A nanobody against a bdelloid EF-hand protein

The starting design was a 121-residue nanobody set against a short helix and the neighbouring loops of an EF-hand domain-containing protein from Bdelloidea, possibly a single domain of it. All structures and outcomes here came from computation rather than measurement, and real binding may differ.

Target: MSSANEAANALPSNFDMNGLSKALSNPIQAFSMLDKNGDGRVTKEDLQSLLEQFGINGMAAKILSKYIFKQLDANGNGTIEPSDLVNAKGILSSLFKMKQGGGGF

Starting nanobody: EVQLVESGGGLVQPGGSLRLSCAASGRTSSIIAYGWFRQAPGKGRELVASIYSYEPSSYYPDSVEGRFTISRDNAKRMVYLQMNSLRAEDTAVYYCAALARLSIGRFRIYWGQGTQVTVSS

Folding the sequences together gives this model.
Amino acid sequence: MSSANEAANALPSNFDMNGLSKALSNPIQAFSMLDKNGDGRVTKEDLQSLLEQFGINGMAAKILSKYIFKQLDANGNGTIEPSDLVNAKGILSSLFKMKQGGGGF
Amino acid sequence: EVQLVESGGGLVQPGGSLRLSCAASGRTSSIIAYGWFRQAPGKGRELVASIYSYEPSSYYPDSVEGRFTISRDNAKRMVYLQMNSLRAEDTAVYYCAALARLSIGRFRIYWGQGTQVTVSS
Repeated sequence: MSSANEAANALPSNFDMNGLSKALSNPIQAFSMLDKNGDGRVTKEDLQSLLEQFGINGMAAKILSKYIFKQLDANGNGTIEPSDLVNAKGILSSLFKMKQGGGGF
Repeated sequence: EVQLVESGGGLVQPGGSLRLSCAASGRTSSIIAYGWFRQAPGKGRELVASIYSYEPSSYYPDSVEGRFTISRDNAKRMVYLQMNSLRAEDTAVYYCAALARLSIGRFRIYWGQGTQVTVSS
């Protein structure tokens, strides 16, 4: 099973993409929401917490945050750039399409 | 370290216009995005506009879309907020914000001290 398929299956069918998409389109607001401990870094755990805030259960949020973080952290340095969070919209959209298309209809 | 100083606030009648300015100084090359936030009495601070420093993309919440316009002049280190068709509910302290890179993987939001905008008859 590819990690993309696992992530797509974790995405809830009735997930509110619009709310999360708007939050991620504003890097200042997104960073403020993600940097809870004030250390200036955005980690996988921060992304997991954001997904939970938007209604994704803990296990699904862990699966999704791991996948999204890996896609955004292309250099493997353990952090993501606030500007990369704009790209998270595209990643989520791809997972949503994969979840719908994965069932064949 | 980045410093931000807002100006241009004041008293204006409903339906009027006002242009806010934000002067950035310090390590402005580290800035990846600018924003304007506002805080009305008894309310939390809310975004009203943001813009990337490296591309023209900008974002607005529905409450101000079509009425407010953010712009920037990187050469002058200036960010502007043009506010048109002002309403009483736009009354707030307006803050300029900058999201800056401190080092690889480390970022910080810098805030100005705010400028008061009052929309009243």

Residues are numbered sequentially along each chain, not by an antibody scheme. In the binder's CDR3, L99 lay against target P27, I28, F31 and P82, and I109 against target F31 and S32. Binder F107 met target F31, E81 and P82 and made a backbone-to-backbone hydrogen bond with target G40. Binder R101 formed a salt bridge with target E81, while binder R106 rested on the like-charged target R41.

Outside CDR3, binder A33 and F37 touched target I28, binder Y52 met target P27, and binder Y59 met target S25. Target N26 lay against binder L47 and hydrogen-bonded to binder S50, and binder D62 paired with target K22. Each candidate was built on, and compared with, the best design so far, called the reference.

1. L99->F in the binder was predicted to weaken binding to the target. The CDR3 leucine had sat among target P27, I28, F31 and P82, and with phenylalanine there the complex could not be placed reliably. Both side chains are hydrophobic, so the likely trouble was fitting a larger, rigid ring into that space. The leucine stayed.

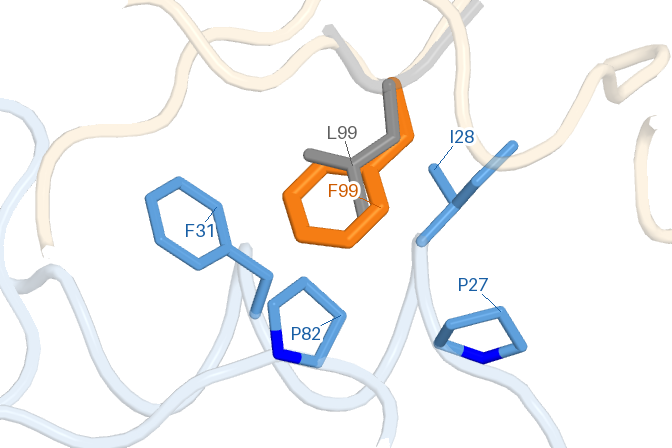
L99->F beside target P27, I28, F31 and P82, with the old side chain gray, the new one orange and the target's residues blue. Each close-up shows one of several predicted models, with close polar atoms joined by dashes; the description keeps to bonds found in a majority of the models.

2. The predicted effect of I104->P on binding was neutral. This CDR3 isoleucine had only grazed target R41 and N77, and the proline made no consistent contact. The loop apparently tolerated a more restricted backbone here without profiting from it, and the reference was unchanged.

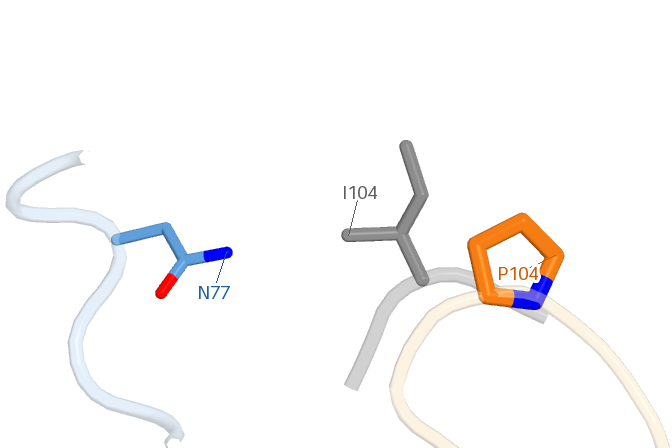
I104->P with target N77.

3. With L99->V, the target was expected to be held more weakly. Again no dependable pose emerged to replace the leucine's fit against target P27, I28, F31 and P82. Valine is shorter and branches next to the backbone, so it may not have reached across that surface. With a larger and a smaller residue both faring worse, shape seemed to matter as well as hydrophobicity, and L99 was retained.

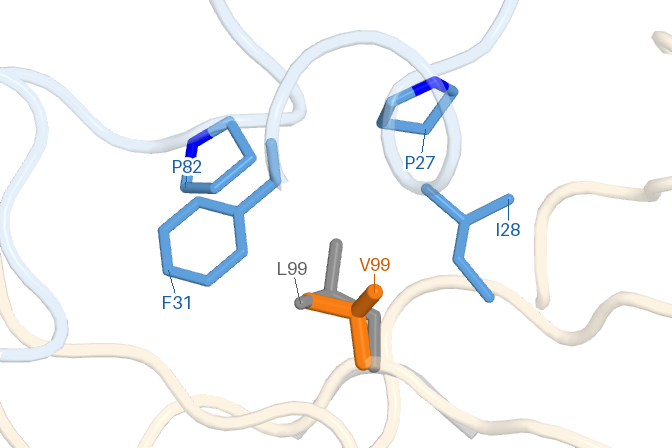
L99->V with target P27, I28, F31 and P82.

4. For the Y54->Q variant, modelled binding stayed about the same. The CDR2 tyrosine had just brushed target S83, and the glutamine found no lasting partner. An aromatic ring at the rim of the interface presumably had little to contribute. The edit was not kept.

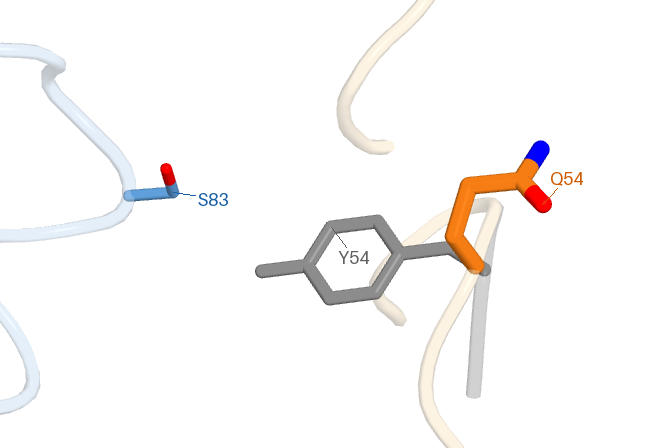
Y54->Q with target S83.

5. A33->E in the binder greatly strengthened predicted binding. The CDR1 alanine had simply touched target I28. The glutamate kept that contact and added hydrogen bonds to target N26 and to the backbone of I28. Near the start of a helix, backbone NH groups often lack partners, and a carboxylate suits them well, which probably explains the gain. The salt bridge from binder D62 to target K22 disappeared, but the candidate came out far ahead anyway and became the reference.

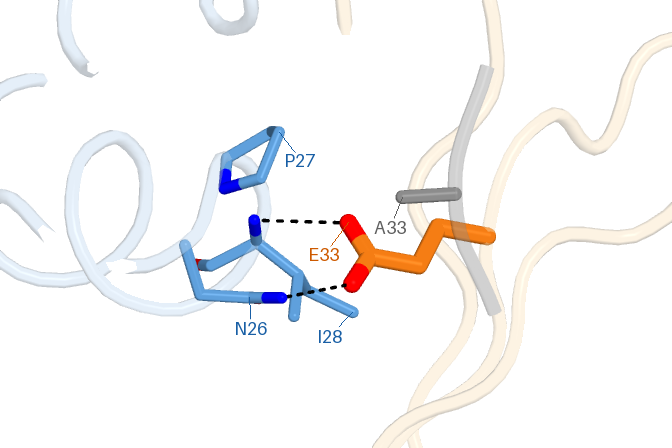
A33->E with target N26, P27 and I28.

6. The computed effect of I109->V was neutral. In the reference, this CDR3 isoleucine lay along target I28, F31 and S32, whereas the shorter valine reached only S32. Giving up hydrophobic contact cost surprisingly little, which suggested that this position was a secondary part of the grip on the helix. I109 remained.

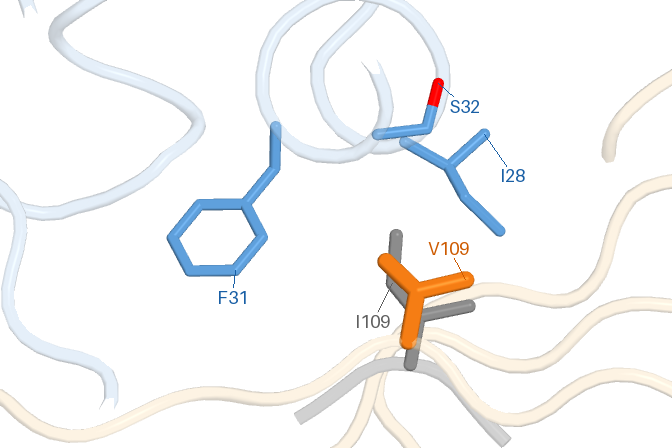
I109->V with target I28, F31 and S32.

7. With G105->I, the model expected the target to be held more tightly. The CDR3 glycine had skimmed target G40, R41 and T79, while the isoleucine settled against R41, whose long aliphatic stem can accommodate a nonpolar neighbour. Binder R106 no longer had its charge close to that arginine. Further away, binder F37 picked up target Q29, binder L47 reached target I28, and binder W111 met target S32. Added packing and reduced repulsion could both have helped, and this candidate became the reference.

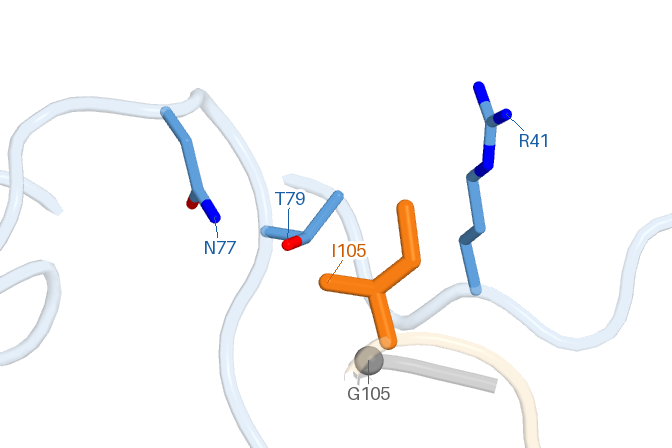
G105->I with target R41, N77 and T79.

8. For the variant combining S50->A and S53->G, predicted binding improved. Both edits were in CDR2. The serine at 50 had hydrogen-bonded to target N26, whereas the alanine only lightly touched target N26 and I28. Position 53 had no steady contact before or after, and binder F37 lost target Q29. These contacts do not explain the gain, although binder E33 may have made the serine's bond dispensable. Neither edit was tested alone, so the credit went to the pair, and both entered the reference.

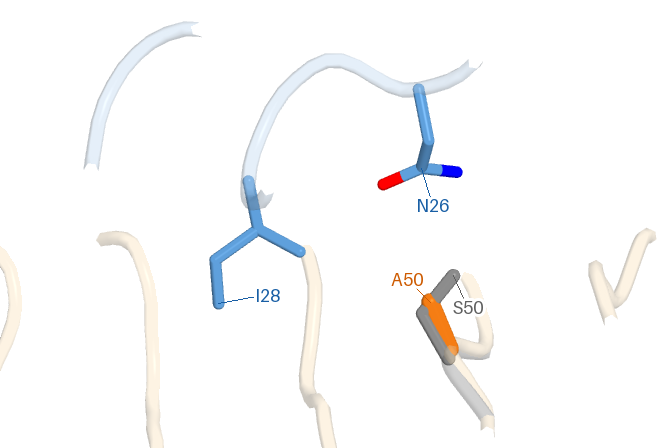
S50->A with target N26 and I28.

9. S58->T in the binder left predicted binding essentially as it was. Neither the serine nor the threonine at this CDR2 position engaged the target consistently, so the extra methyl group had nothing obvious to act on. The serine was kept.

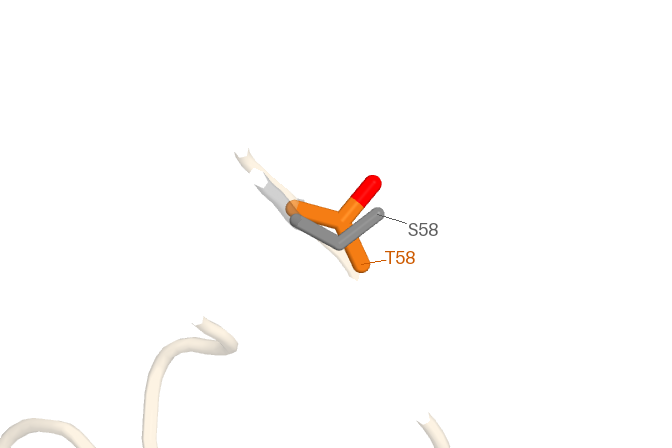
S58->T, with no target residue near enough to be drawn.

10. The modelled effect of Y52->E was neutral. The CDR2 tyrosine had rested on target P27, a common pairing of aromatic ring and proline, and the glutamate made no stable contact. Meanwhile, in the framework, binder F37 regained target Q29 and binder L47 formed a backbone hydrogen bond to it. Either these offset the loss or the ring had contributed little. The reference stood.

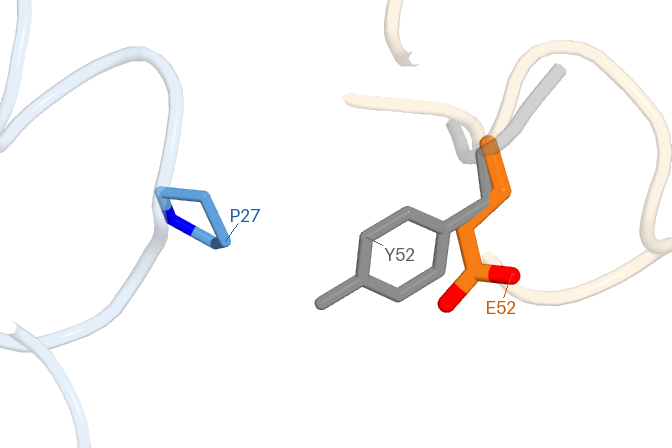
Y52->E with target P27.

11. When I104->P was tried on the current reference, the target was expected to be held about as tightly. By now even the isoleucine had no regular contact with the target, and the proline had none either. This agreed with the earlier result, and the edit was again left out.

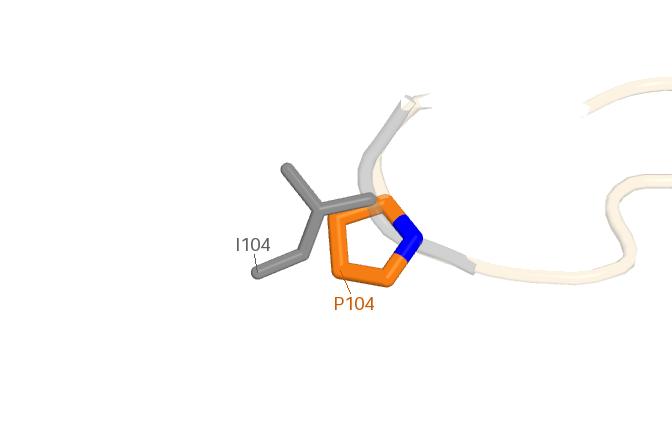
I104->P, with no target residue in drawing range.

12. For the F107->I variant, predicted binding deteriorated sharply. The CDR3 phenylalanine had spanned target F31, E81 and P82. Isoleucine kept F31, P82 and the backbone hydrogen bond to target G40, but lost E81, and binder I109 slipped off target I28. The surviving backbone bond was evidently not enough. A broad, flat ring probably filled the space between the target's helix and loops in a way that a branched aliphatic chain could not, and F107 stayed.

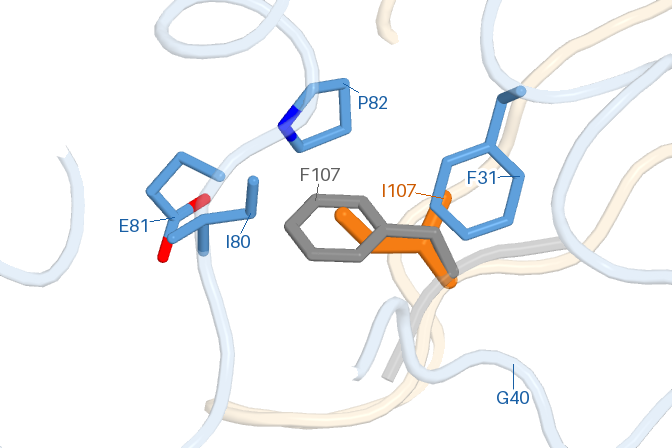
F107->I with target F31, G40, I80, E81 and P82.

13. S58->T and I104->P together in the binder left computed binding about where it was. Position 58 remained out of steady contact, and the proline at 104 gained only a glancing touch on target E81. Edits that had been neutral separately showed no hidden benefit in combination, and neither was carried forward.

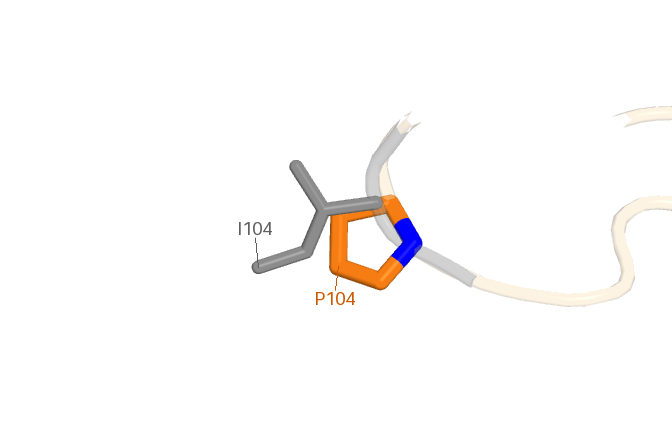
I104->P, with no target residue close enough to show.

14. The predicted effect of E33->Y with G35->N was strongly negative. In CDR1, the glutamate had hydrogen-bonded to target N26 and the I28 backbone, and the glycine had lain at the edge of contact with target I28. The double variant gave no trustworthy pose. Tyrosine removed the carboxylate and added bulk, while asparagine put a side chain where there may have been no room. Either or both could have been responsible, and the reference kept E33 and G35.

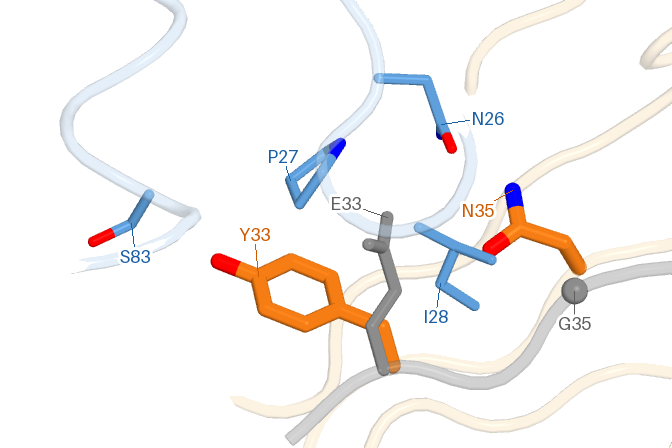
E33->Y and G35->N with target N26, P27, I28 and S83.

15. With Y52->F, the target was expected to be held equally tightly. The phenylalanine sat against target P27 just as the tyrosine had, so the hydroxyl appeared unnecessary. Since glutamate had also been tolerated, this CDR2 position seemed undemanding. Y52 was retained.

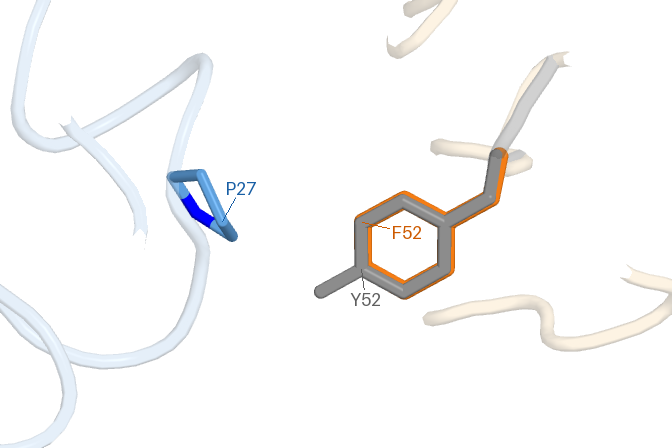
Y52->F with target P27.

16. For the I109->M variant, predicted binding was essentially unchanged. The flexible methionine covered the same target residues as the isoleucine: I28, F31 and S32. Binder L47 gained a backbone hydrogen bond to target Q29, and binder I105 recovered a contact with target R41 that had lapsed in the reference, while binder L99 lost target P27. As with valine, another nonpolar residue served about as well, and the reference did not move.

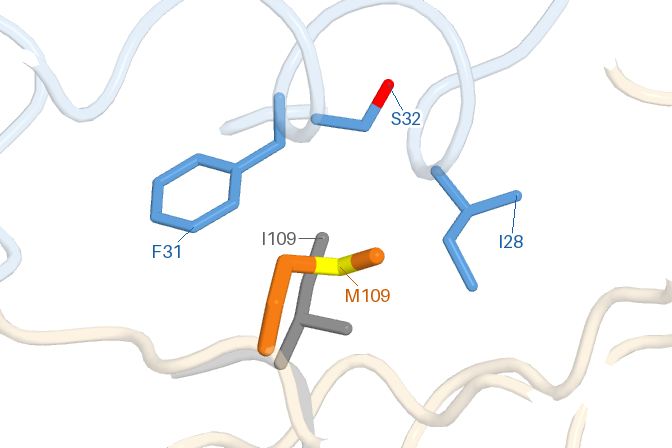
I109->M with target I28, F31 and S32.

17. L99->V, revisited in the current binder, greatly weakened predicted binding. The leucine had still been lodged among target P27, I28, F31 and P82, and the valine variant once more had no well-defined pose. The gains made elsewhere apparently could not make up for a shorter side chain here. The edit was dropped.

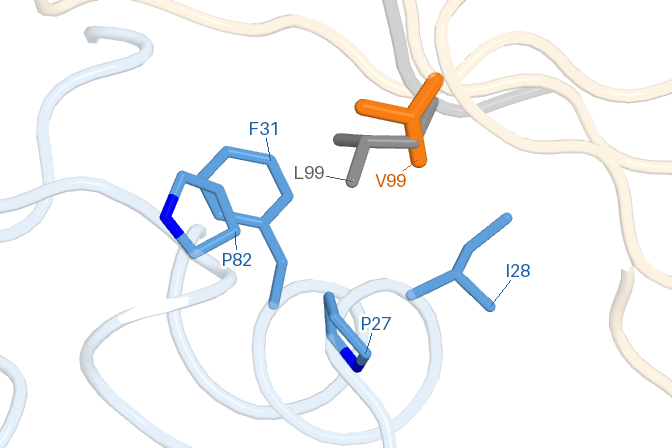
L99->V laid onto the earlier design's pose, with target P27, I28, F31 and P82.

18. The computed effect of Y59->L was negative. The CDR2 tyrosine had covered target S25 and N26, while leucine reached only N26, and binder L47 also lost target I28. The longer, flatter ring probably covered this edge of the site better and may have steadied the adjacent framework. The tyrosine stayed.

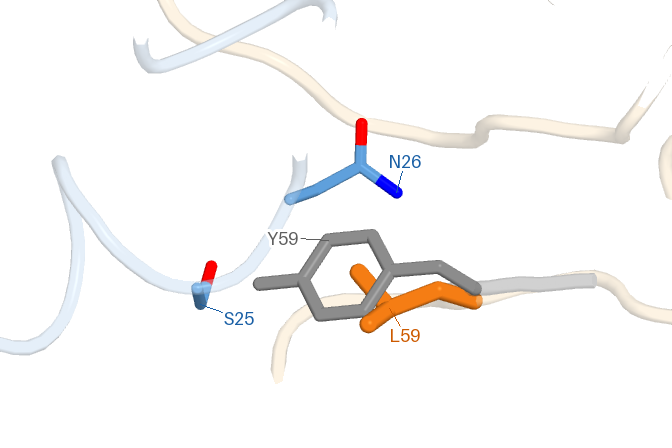
Y59->L with target S25 and N26.

19. With L99->D, the target was expected to be held far more weakly. The leucine's contacts with target P27, I28, F31 and P82 gave way to a complex that could not be modelled with confidence. Aspartate is both short and charged, and burying it against this nonpolar surface would likely cost its hydration with little in return. The reference kept L99.

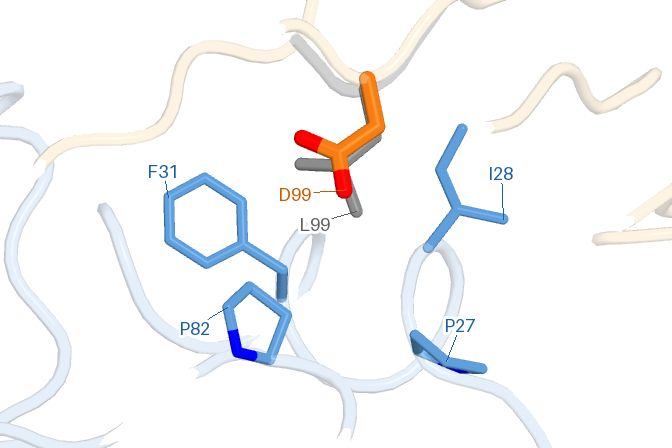
L99->D laid onto the earlier design's pose, with target P27, I28, F31 and P82.

The best design overall was candidate 8, which carried A33->E, S50->A, S53->G and G105->I. Its predicted binding was far better than that of the starting design, although the modelled interface was only moderately confident.

Final nanobody: EVQLVESGGGLVQPGGSLRLSCAASGRTSSIIEYGWFRQAPGKGRELVAAIYGYEPSSYYPDSVEGRFTISRDNAKRMVYLQMNSLRAEDTAVYYCAALARLSIIRFRIYWGQGTQVTVSS

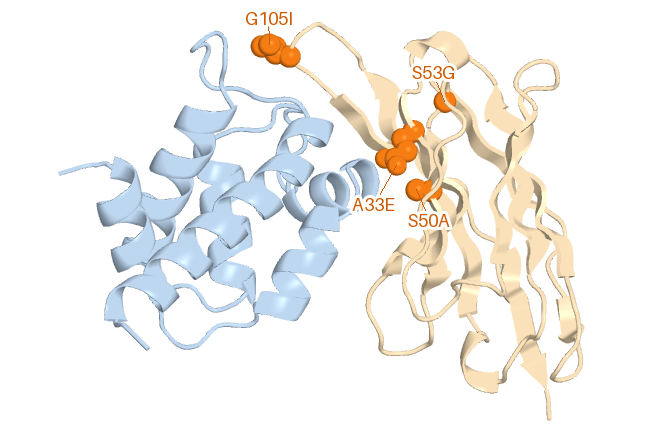
The final complex, with the target pale blue, the binder pale orange and the side chains that differ from the start as orange spheres.

The predictions favored a binder that fitted the target's nonpolar patch of P27, I28, F31 and P82 closely, with leucine at 99 and an aromatic ring at 107. Beside that patch, they favored glutamate at binder 33 to hydrogen-bond with target N26 and the I28 backbone, and tyrosine at binder 59 to cover target S25 and N26. Isoleucine was preferred to glycine at binder 105, near target R41, and alanine at 50 with glycine at 53 helped as a pair. The final model also held a salt bridge from binder R101 to target E81 and a hydrogen bond from binder R106 to the target D39 backbone, though neither residue was varied.

Binder positions 52, 54, 58 and 104 tolerated the replacements tried, and 109 accepted other nonpolar side chains. The predictions argued against a larger, smaller or charged residue at 99, against trading the rings at 59 or 107 for branched aliphatic chains, and against tyrosine at 33 combined with asparagine at 35.